Edits to a nanobody modelled against dihydrofolate reductase

A tryptophan on a β-strand, just past a proline-rich loop, was the most distinctive residue at this site on a Pseudomonadota dihydrofolate reductase. All structures and outcomes here, including any verdict on binding, were computed and lack experimental support.

Target sequence: MIHLISAVGRSGQLGLDNKLPWHCPEDLKWFKEMTMGQVVVVGHNTAQTLPPLPGRWIHVMGRDQTCQEVIEAFPDLDIWIIGGAKTYAKWLPYVDRFHINVIDYDGPADTWMPALFADRTKEAVR

Starting nanobody: QVQLVESGGGLVQVGGSLRLSCVVSGSESDDFNMGWYRQAPGKRREMVADINDVGRTGYAGSVKGRFTISRDNAKKTSYLQMNNVKPEDTGVYYCRLFYGGEYWGQGTQVTVSS

Modelled complex:
């Protein structure tokens, strides 16, 4: 099963200057609880600033690696897509379940959820 | 500082076996996954195998059933056992570790000859 997990601002904000535009410890706790013991997939650029994630099996997706190649590498395991925006967009056709935390933030951003993903966040559980 | 040193590469005949080792130094924890990647000339670096901190394994489709990744946390070492090697297994094999960033070894050459 392919999961997509993200925190977004009220207008779909994902980031500003390669950082989250907010500080939300509750979101970080939720992220940890949801992803603990799981295979998590992250894009190369996001991996460069990702803190240690103890207890998670982190796969940094190769520039030319396909989503199908990743799925085949971890058979019978749930896969959690954790960002960033380009990686979310690439995985969107494969996602079975969305886990979206809407942060009370409507300020500036330079990185946004893809348009198709924005429609699906209105239907997401959390 | 985390450092990775691969060893065990060399020449191997088609159908033969070879064992690669990767020793990690400078880490205070074993709470990370270790992986092997390879790169043939003119091709992308591709995943070969990965093993998490509790010993679960993932493999590229092209090596399933032929290669086995393992780890010995007491020795801070990952192993890649390569069996029934094929010409397409030729390349530079890199050890990779992820812990607050990616760390790569310098690579070890594996050449499969007929």
């Amino acid at each position: 099963m392919i999961h997509l997990i993200s925190a977004v601002g009220r207008s779909g904000q994902l980031g500003l200057d390669n950082k989250l535009p907010w500080h939300c410890p509750e979101d970080l706790k939720w992220f940890k609880e949801m992803t603990m013991g799981q295979v998590v997939v992250v894009g190369h650029n996001t991996a460069q600033t990702l803190p240690p994630l103890p207890g998670r099996w982190i796969h940094v997706m190769g520039r030319d690696q396909t989503c199908q190649e990743v799925i085949e590498a971890f058979p019978d395991l749930d896969i959690w897509i954790i960002g960033g925006a380009k990686t979310y967009a690439k995985w969107l056709p494969y996602v079975d379940r969305f886990h979206i935390n809407v942060i009370d933030y409507d300020g500036p951003a330079d990185t946004w959820m893809p348009a198709l993903f924005a429609d699906r966040t209105k239907e997401a559980v959390r | 500082q985390v450092q990775l040193v691969e060893s065990g590469g060399g020449l191997v005949q088609v159908g033969g076996s070879l064992r690669l080792s990767c020793v990690v130094s400078g880490s205070e924890s074993d709470d990370f996954n270790m992986g092997w990647y390879r790169q043939a000339p003119g091709k992308r670096r591709e995943m070969v195998a990965d093993i998490n901190d509790v010993g679960r394994t993932g493999y590229a489709g092209s090596v399933k059933g032929r290669f086995t990744i393992s780890r010995d946390n007491a020795k801070k070492t990952s192993y890649l056992q390569m069996n029934n090697v094929k010409p397409e297994d030729t390349g530079v094999y890199y050890c990779r570790l992820f812990y607050g960033g990616e760390y790569w070894g310098q690579g070890t050459q594996v050449t499969v000859s007929s």

Numbering runs sequentially along each chain, not by an antibody scheme. Edited residues always belong to the binder. Each variant was built on and compared with the reference, the best design up to that point.

1. The first variant had leucine in place of Asp31, which grazed target Pro54, and tryptophan in place of Tyr99, which lay against target Pro52. It came out far behind in the prediction. No reliable pose emerged, and neither edit could be blamed alone.

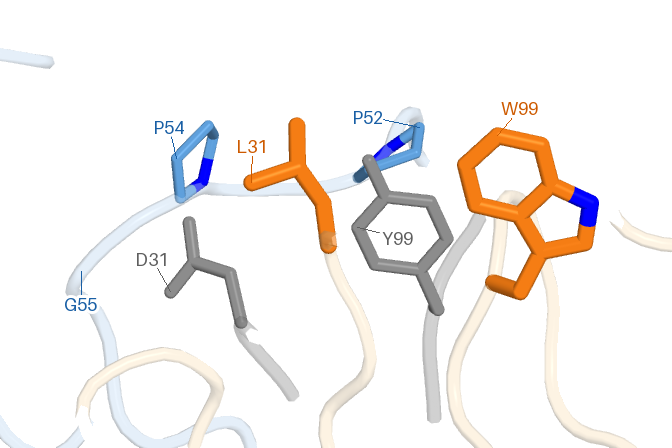
Leucine at 31 and tryptophan at 99 near target Pro52, Pro54 and Gly55, with old side chains gray, new ones orange and target residues blue. Here and below, any dashes link polar atoms that lie close in one sampled model; the text goes by what most predictions agree on, which may be fewer bonds.

2. Glycine went in place of Thr57, which brushed target Trp57, and phenylalanine in place of Gly100, which skimmed target Leu50, Pro51 and Pro52. The prediction put this variant behind. Phe100 packed against both prolines, but binder Asn33 left target Trp57 and Ile58 for the backbone of target Arg56, and binder Met47 lost target Ala73. Those losses may have outweighed the new packing.

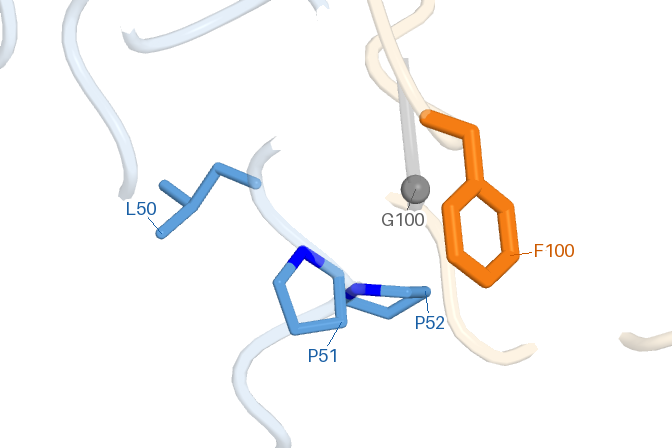
Phenylalanine in place of Gly100, beside target Leu50, Pro51 and Pro52.

3. Leucine in place of Asp31 was combined with aspartate in place of Asn33 and serine in place of Gly100. Asn33 had rested on target Trp57 and hydrogen-bonded to the backbone of target Ile58. The variant finished far behind, without a dependable pose. Aspartate lacks asparagine's amide donor, one possible cause.

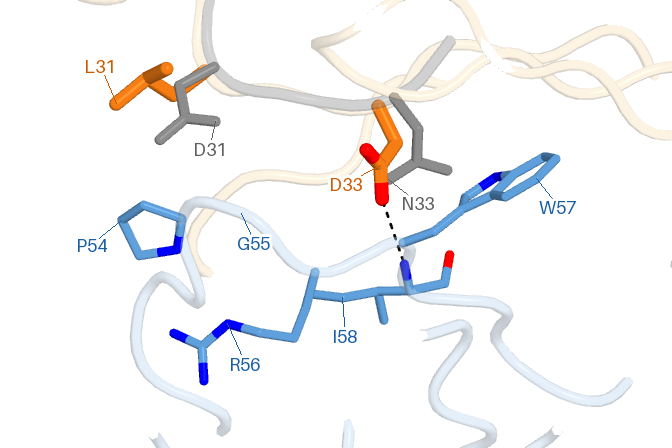
Aspartate at 33 and leucine at 31, with target Pro54 through Ile58.

4. This variant carried phenylalanine in place of Thr57, tyrosine in place of Phe98 and serine in place of Gly100. Phe98 had nestled among target Ala47, Leu50, Ile58 and Val60. The predicted result fell far behind, and its placement was uncertain. A hydroxyl may suit that nonpolar patch poorly, though the edit was not isolated.

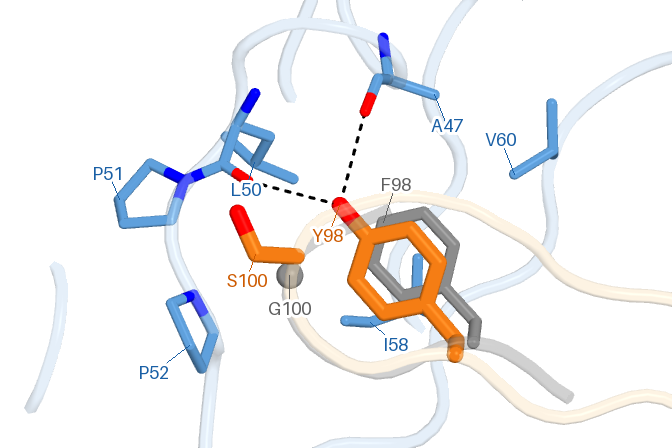
Tyrosine at 98 and serine at 100, with target Ala47, Leu50, Pro51, Pro52, Ile58 and Val60.

5. Glutamate was put in place of Val54, which had no steady contact, and alanine in place of Gly58, which lightly touched target Trp57, Ala73 and Phe74. The pair came out ahead in the prediction and became the reference. Ala58 packed against target Trp57 and Phe74, while Glu54 found no lasting partner. The added methyl plausibly filled a gap between the rings, although the edits were only tested together.

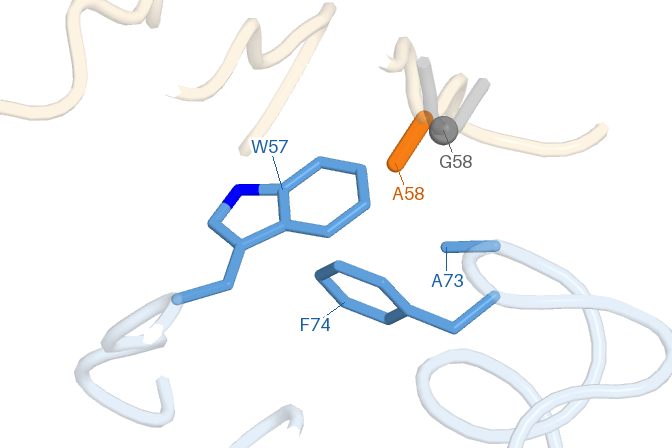
Alanine in place of Gly58, with target Trp57, Ala73 and Phe74.

6. The edits were glutamine in place of Asn33, still engaged with target Trp57 and Ile58, and serine in place of Gly100, beside the proline loop. This left the variant far behind in the prediction. Gln33 kept the backbone hydrogen bond and Ser100 met target Pro52, while binder Lys64 lost its bond to target Glu72. The contacts did not explain so large a drop.

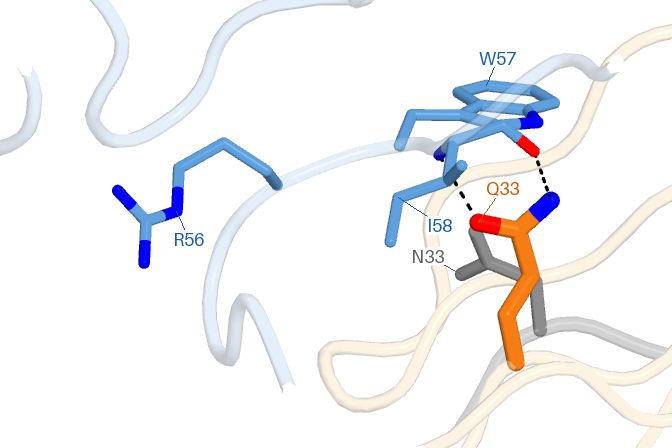
Glutamine in place of Asn33, with target Arg56, Trp57 and Ile58.

7. Glycine in place of Thr57, at the edge of target Trp57, accompanied valine in place of Phe98, which covered target Leu50, Ile58 and Val60. The variant trailed far behind the reference. Val98 reached only Ile58, and the pose shifted, with binder Arg44 trading its salt bridge from target Asp64 to Glu69. Valine was probably too small to span the patch.

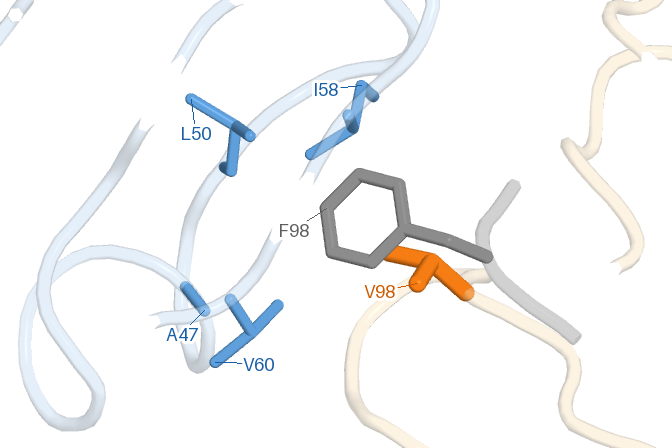
Valine in place of Phe98, with target Ala47, Leu50, Ile58 and Val60.

8. Isoleucine in place of Glu28, which had no steady contact, joined glycine in place of Thr57 and phenylalanine in place of Gly100, both at lightly touching positions. The prediction placed this variant ahead, making it the reference. Phe100 packed on target Pro51 and Pro52, and Ile28 stayed clear. In a shifted pose, binder Tyr37 hydrogen-bonded to target His59, binder Asn33 bonded to the backbone of target Arg56, and binder Arg44 moved away from the like-charged target Arg63. Since the edits at 57 and 100 had fallen behind in variant 2, their value apparently depended on Ile28, the earlier edits at 54 and 58, or both.

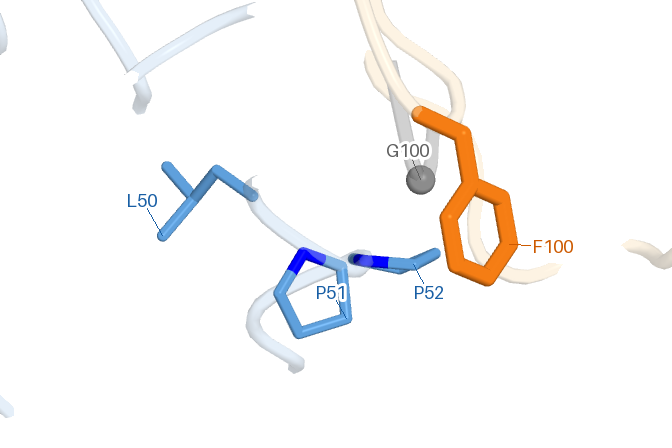
Phenylalanine in place of Gly100, with target Leu50, Pro51 and Pro52.

9. Leucine stood in place of Tyr59, which grazed target Ala73 and Pro75, and aspartate in place of Arg96, which hydrogen-bonded to the backbone of target Ile58. The variant came out far behind. Asp96 made no steady contact, and binder Asp50 lost its hydrogen bond to target Trp57. A short acid likely could not replace arginine's long-reaching donor.

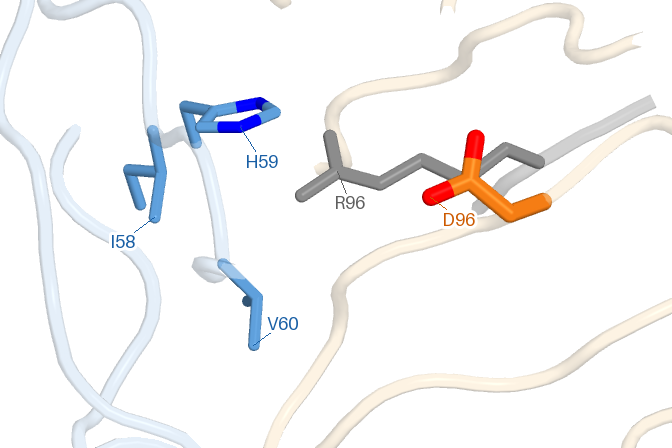
Aspartate in place of Arg96, with target Ile58, His59 and Val60.

10. CDR2 received tryptophan in place of Asn52, threonine in place of Asp53 and isoleucine in place of Arg56. Asn52 and Arg56 had flanked target Trp57, and Asp53 had held target Pro54 and Gly55. In the prediction, the variant ended far behind. Trp52 sat on target Gly55 instead, Thr53 barely reached it, and Ile56 disengaged, suggesting that the loop had lost its fit around the target's tryptophan.

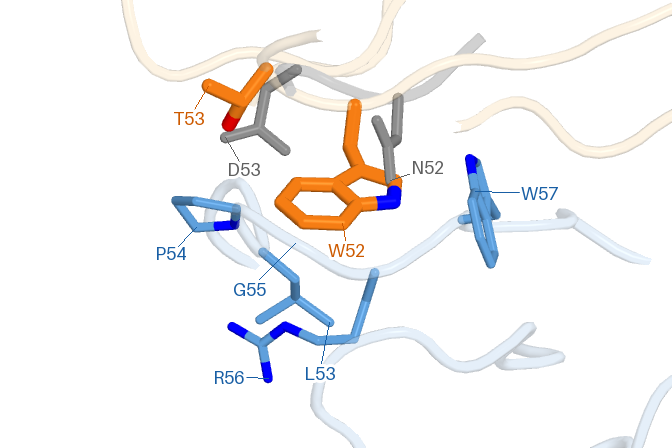
Tryptophan at 52 and threonine at 53, with target Leu53 through Trp57.

11. This variant had glutamine in place of Asp50, asparagine in place of Asp53 and tyrosine in place of Arg56. Asp50 and Arg56 had packed and hydrogen-bonded with target Trp57, and Asp53 had bonded to target Gly55. It landed far behind, with no trustworthy pose. Disturbing these neighbouring contacts together may have unseated CDR2.

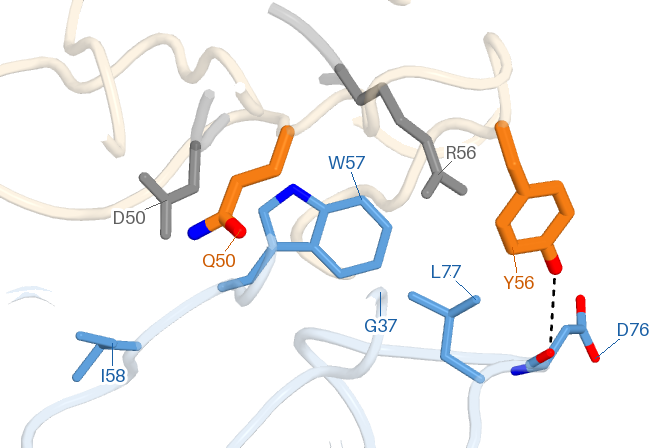
Glutamine at 50 and tyrosine at 56, with target Gly37, Trp57, Ile58, Asp76 and Leu77.

12. Lysine was tried in place of Asp31, by now against target Pro52, with leucine in place of Phe100, which covered target Pro51 and Pro52. The prediction left the pair far behind. Lys31 only brushed Pro52, and binder Tyr37 lost its bond to target His59. Leu100 still met both prolines, though perhaps less snugly than a flat ring.

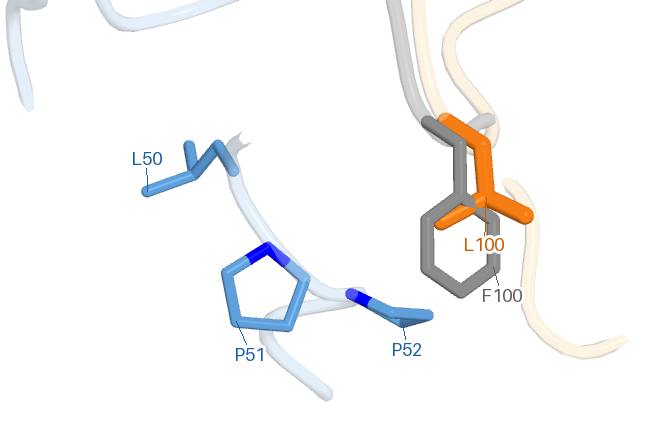
Leucine in place of Phe100, with target Leu50, Pro51 and Pro52.

13. The edits were arginine in place of Asn33, arginine in place of Tyr59 and tryptophan in place of Tyr99. The old residues had, respectively, bonded to the backbone of target Arg56, grazed target Ala73 and Pro75, and rested on target Pro52. The variant came out far behind and could not be placed reliably. Crowding at 33 or 99 was a possible cause.

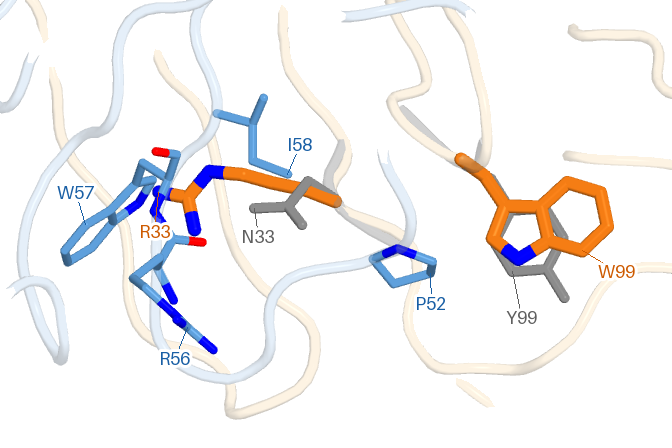
Arginine at 33 and tryptophan at 99, overlaid on the earlier design's pose, with target Pro52, Arg56, Trp57 and Ile58.

14. Tyrosine went in place of Asn33, lysine in place of Arg56 and tryptophan in place of Phe100, at positions contacting target Arg56, Trp57 and the proline pair, respectively. The predicted outcome lay far behind the reference. Tyr33 gained contacts, including target Trp57 and Ile58, and Trp100 stayed on the prolines. However, Lys56 lacked the hydrogen bond to target Trp57, and binder Asp50 lost that residue altogether, perhaps displaced by the tyrosine.

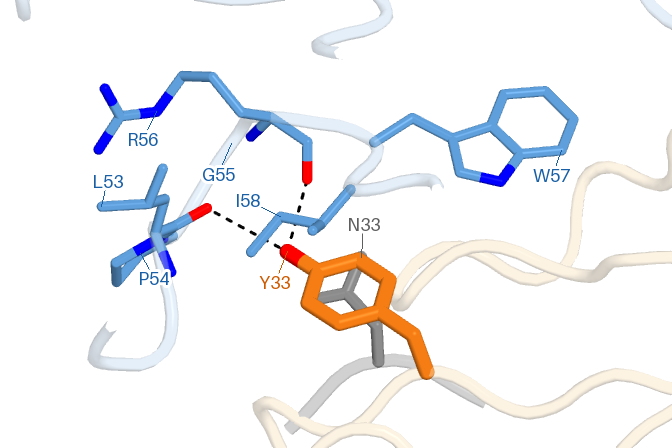
Tyrosine in place of Asn33, with target Leu53 through Ile58.

15. CDR1 took leucine in place of Asp31, which lay against target Pro52, along with tyrosine in place of Phe32 and isoleucine in place of Met34, neither in steady contact. This variant came out ahead in the prediction and became the reference. Leu31 kept the Pro52 contact, and the others remained off the interface. A nonpolar side chain may suit proline better here, or the loop may have been steadied internally. Leu31 had also appeared in variants 1 and 3, so it was no guarantee of improvement.

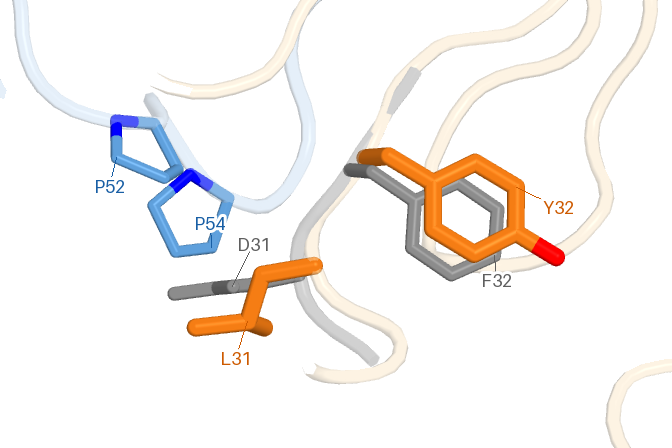
Leucine at 31 and tyrosine at 32, with target Pro52 and Pro54.

16. Tyrosine in place of Asn52, which touched target Trp57, was paired with arginine in place of Phe100, which covered target Pro51 and Pro52. The pair dropped far behind, yielding no credible pose. Bulk beside the tryptophan or charge against the prolines could have been responsible.

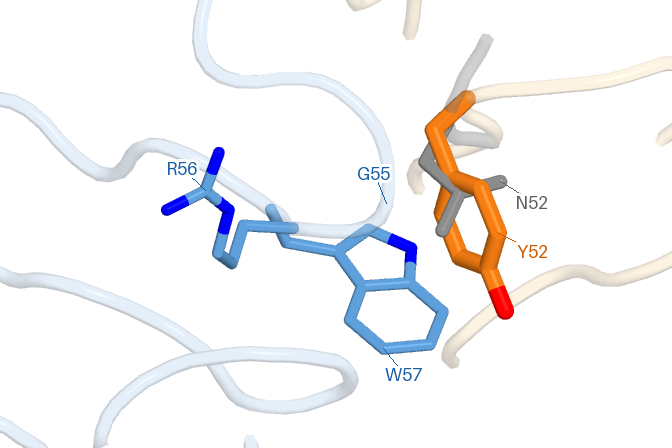
Tyrosine in place of Asn52, overlaid on the earlier design's pose, with target Gly55, Arg56 and Trp57.

17. This variant had glutamate in place of Asp50, leucine in place of Ile51 and arginine in place of Tyr59. Asp50 had packed and hydrogen-bonded with target Trp57, Ile51 had brushed it, and Tyr59 had skimmed target Ala73 and Pro75. The prediction put it far behind. Glu50 barely met target Trp57 and Ile58, Leu51 lost contact, and Arg59 remained peripheral. The longer acid probably fitted poorly despite its unchanged charge.

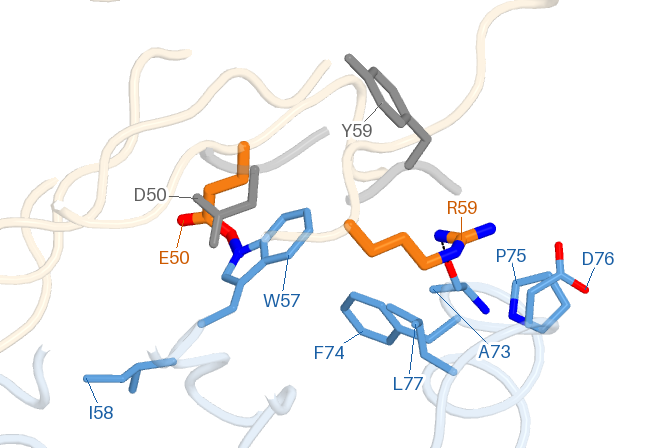
Glutamate at 50 and arginine at 59, with target Trp57, Ile58 and Ala73 through Leu77.

Variant 15 was the best overall, far ahead of the start, with a confidently predicted interface. It carried Ile28, Leu31, Tyr32, Ile34, Glu54, Gly57, Ala58 and Phe100.

Final sequence: QVQLVESGGGLVQVGGSLRLSCVVSGSISDLYNIGWYRQAPGKRREMVADINDEGRGAYAGSVKGRFTISRDNAKKTSYLQMNNVKPEDTGVYYCRLFYFGEYWGQGTQVTVSS

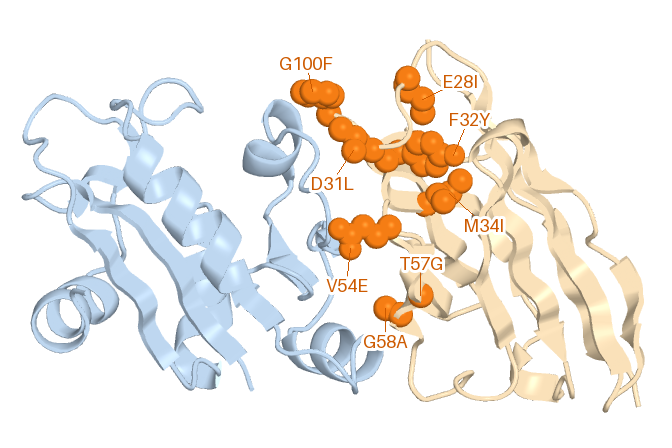
The final complex, with the target pale blue, the binder pale orange and side chains that differ from the start as orange spheres.

The predictions favored a close fit around target Trp57, supplied by binder Asp50, Asn52, Arg56 and the small Ala58. They favored polar partners for the target's backbone: binder Asp53 for Gly55, Asn33 for Arg56 and Arg96 for Ile58. Nonpolar surfaces suited binder Phe98, over target Leu50, Ile58 and Val60, and binder Leu31, Tyr99 and Phe100, on the proline loop. Binder framework residues completed the modelled interface, with Tyr37 bonding to target His59, and Arg44 and Lys64 forming salt bridges to target Glu69 and Asp76.

The predictions disfavored variants with larger side chains at binder positions 33, 50, 52 or 99, an acid at 33 or 96, or replacements for Phe98 or, once installed, Phe100. Because edits always came in groups, these preferences remain inferences about combinations.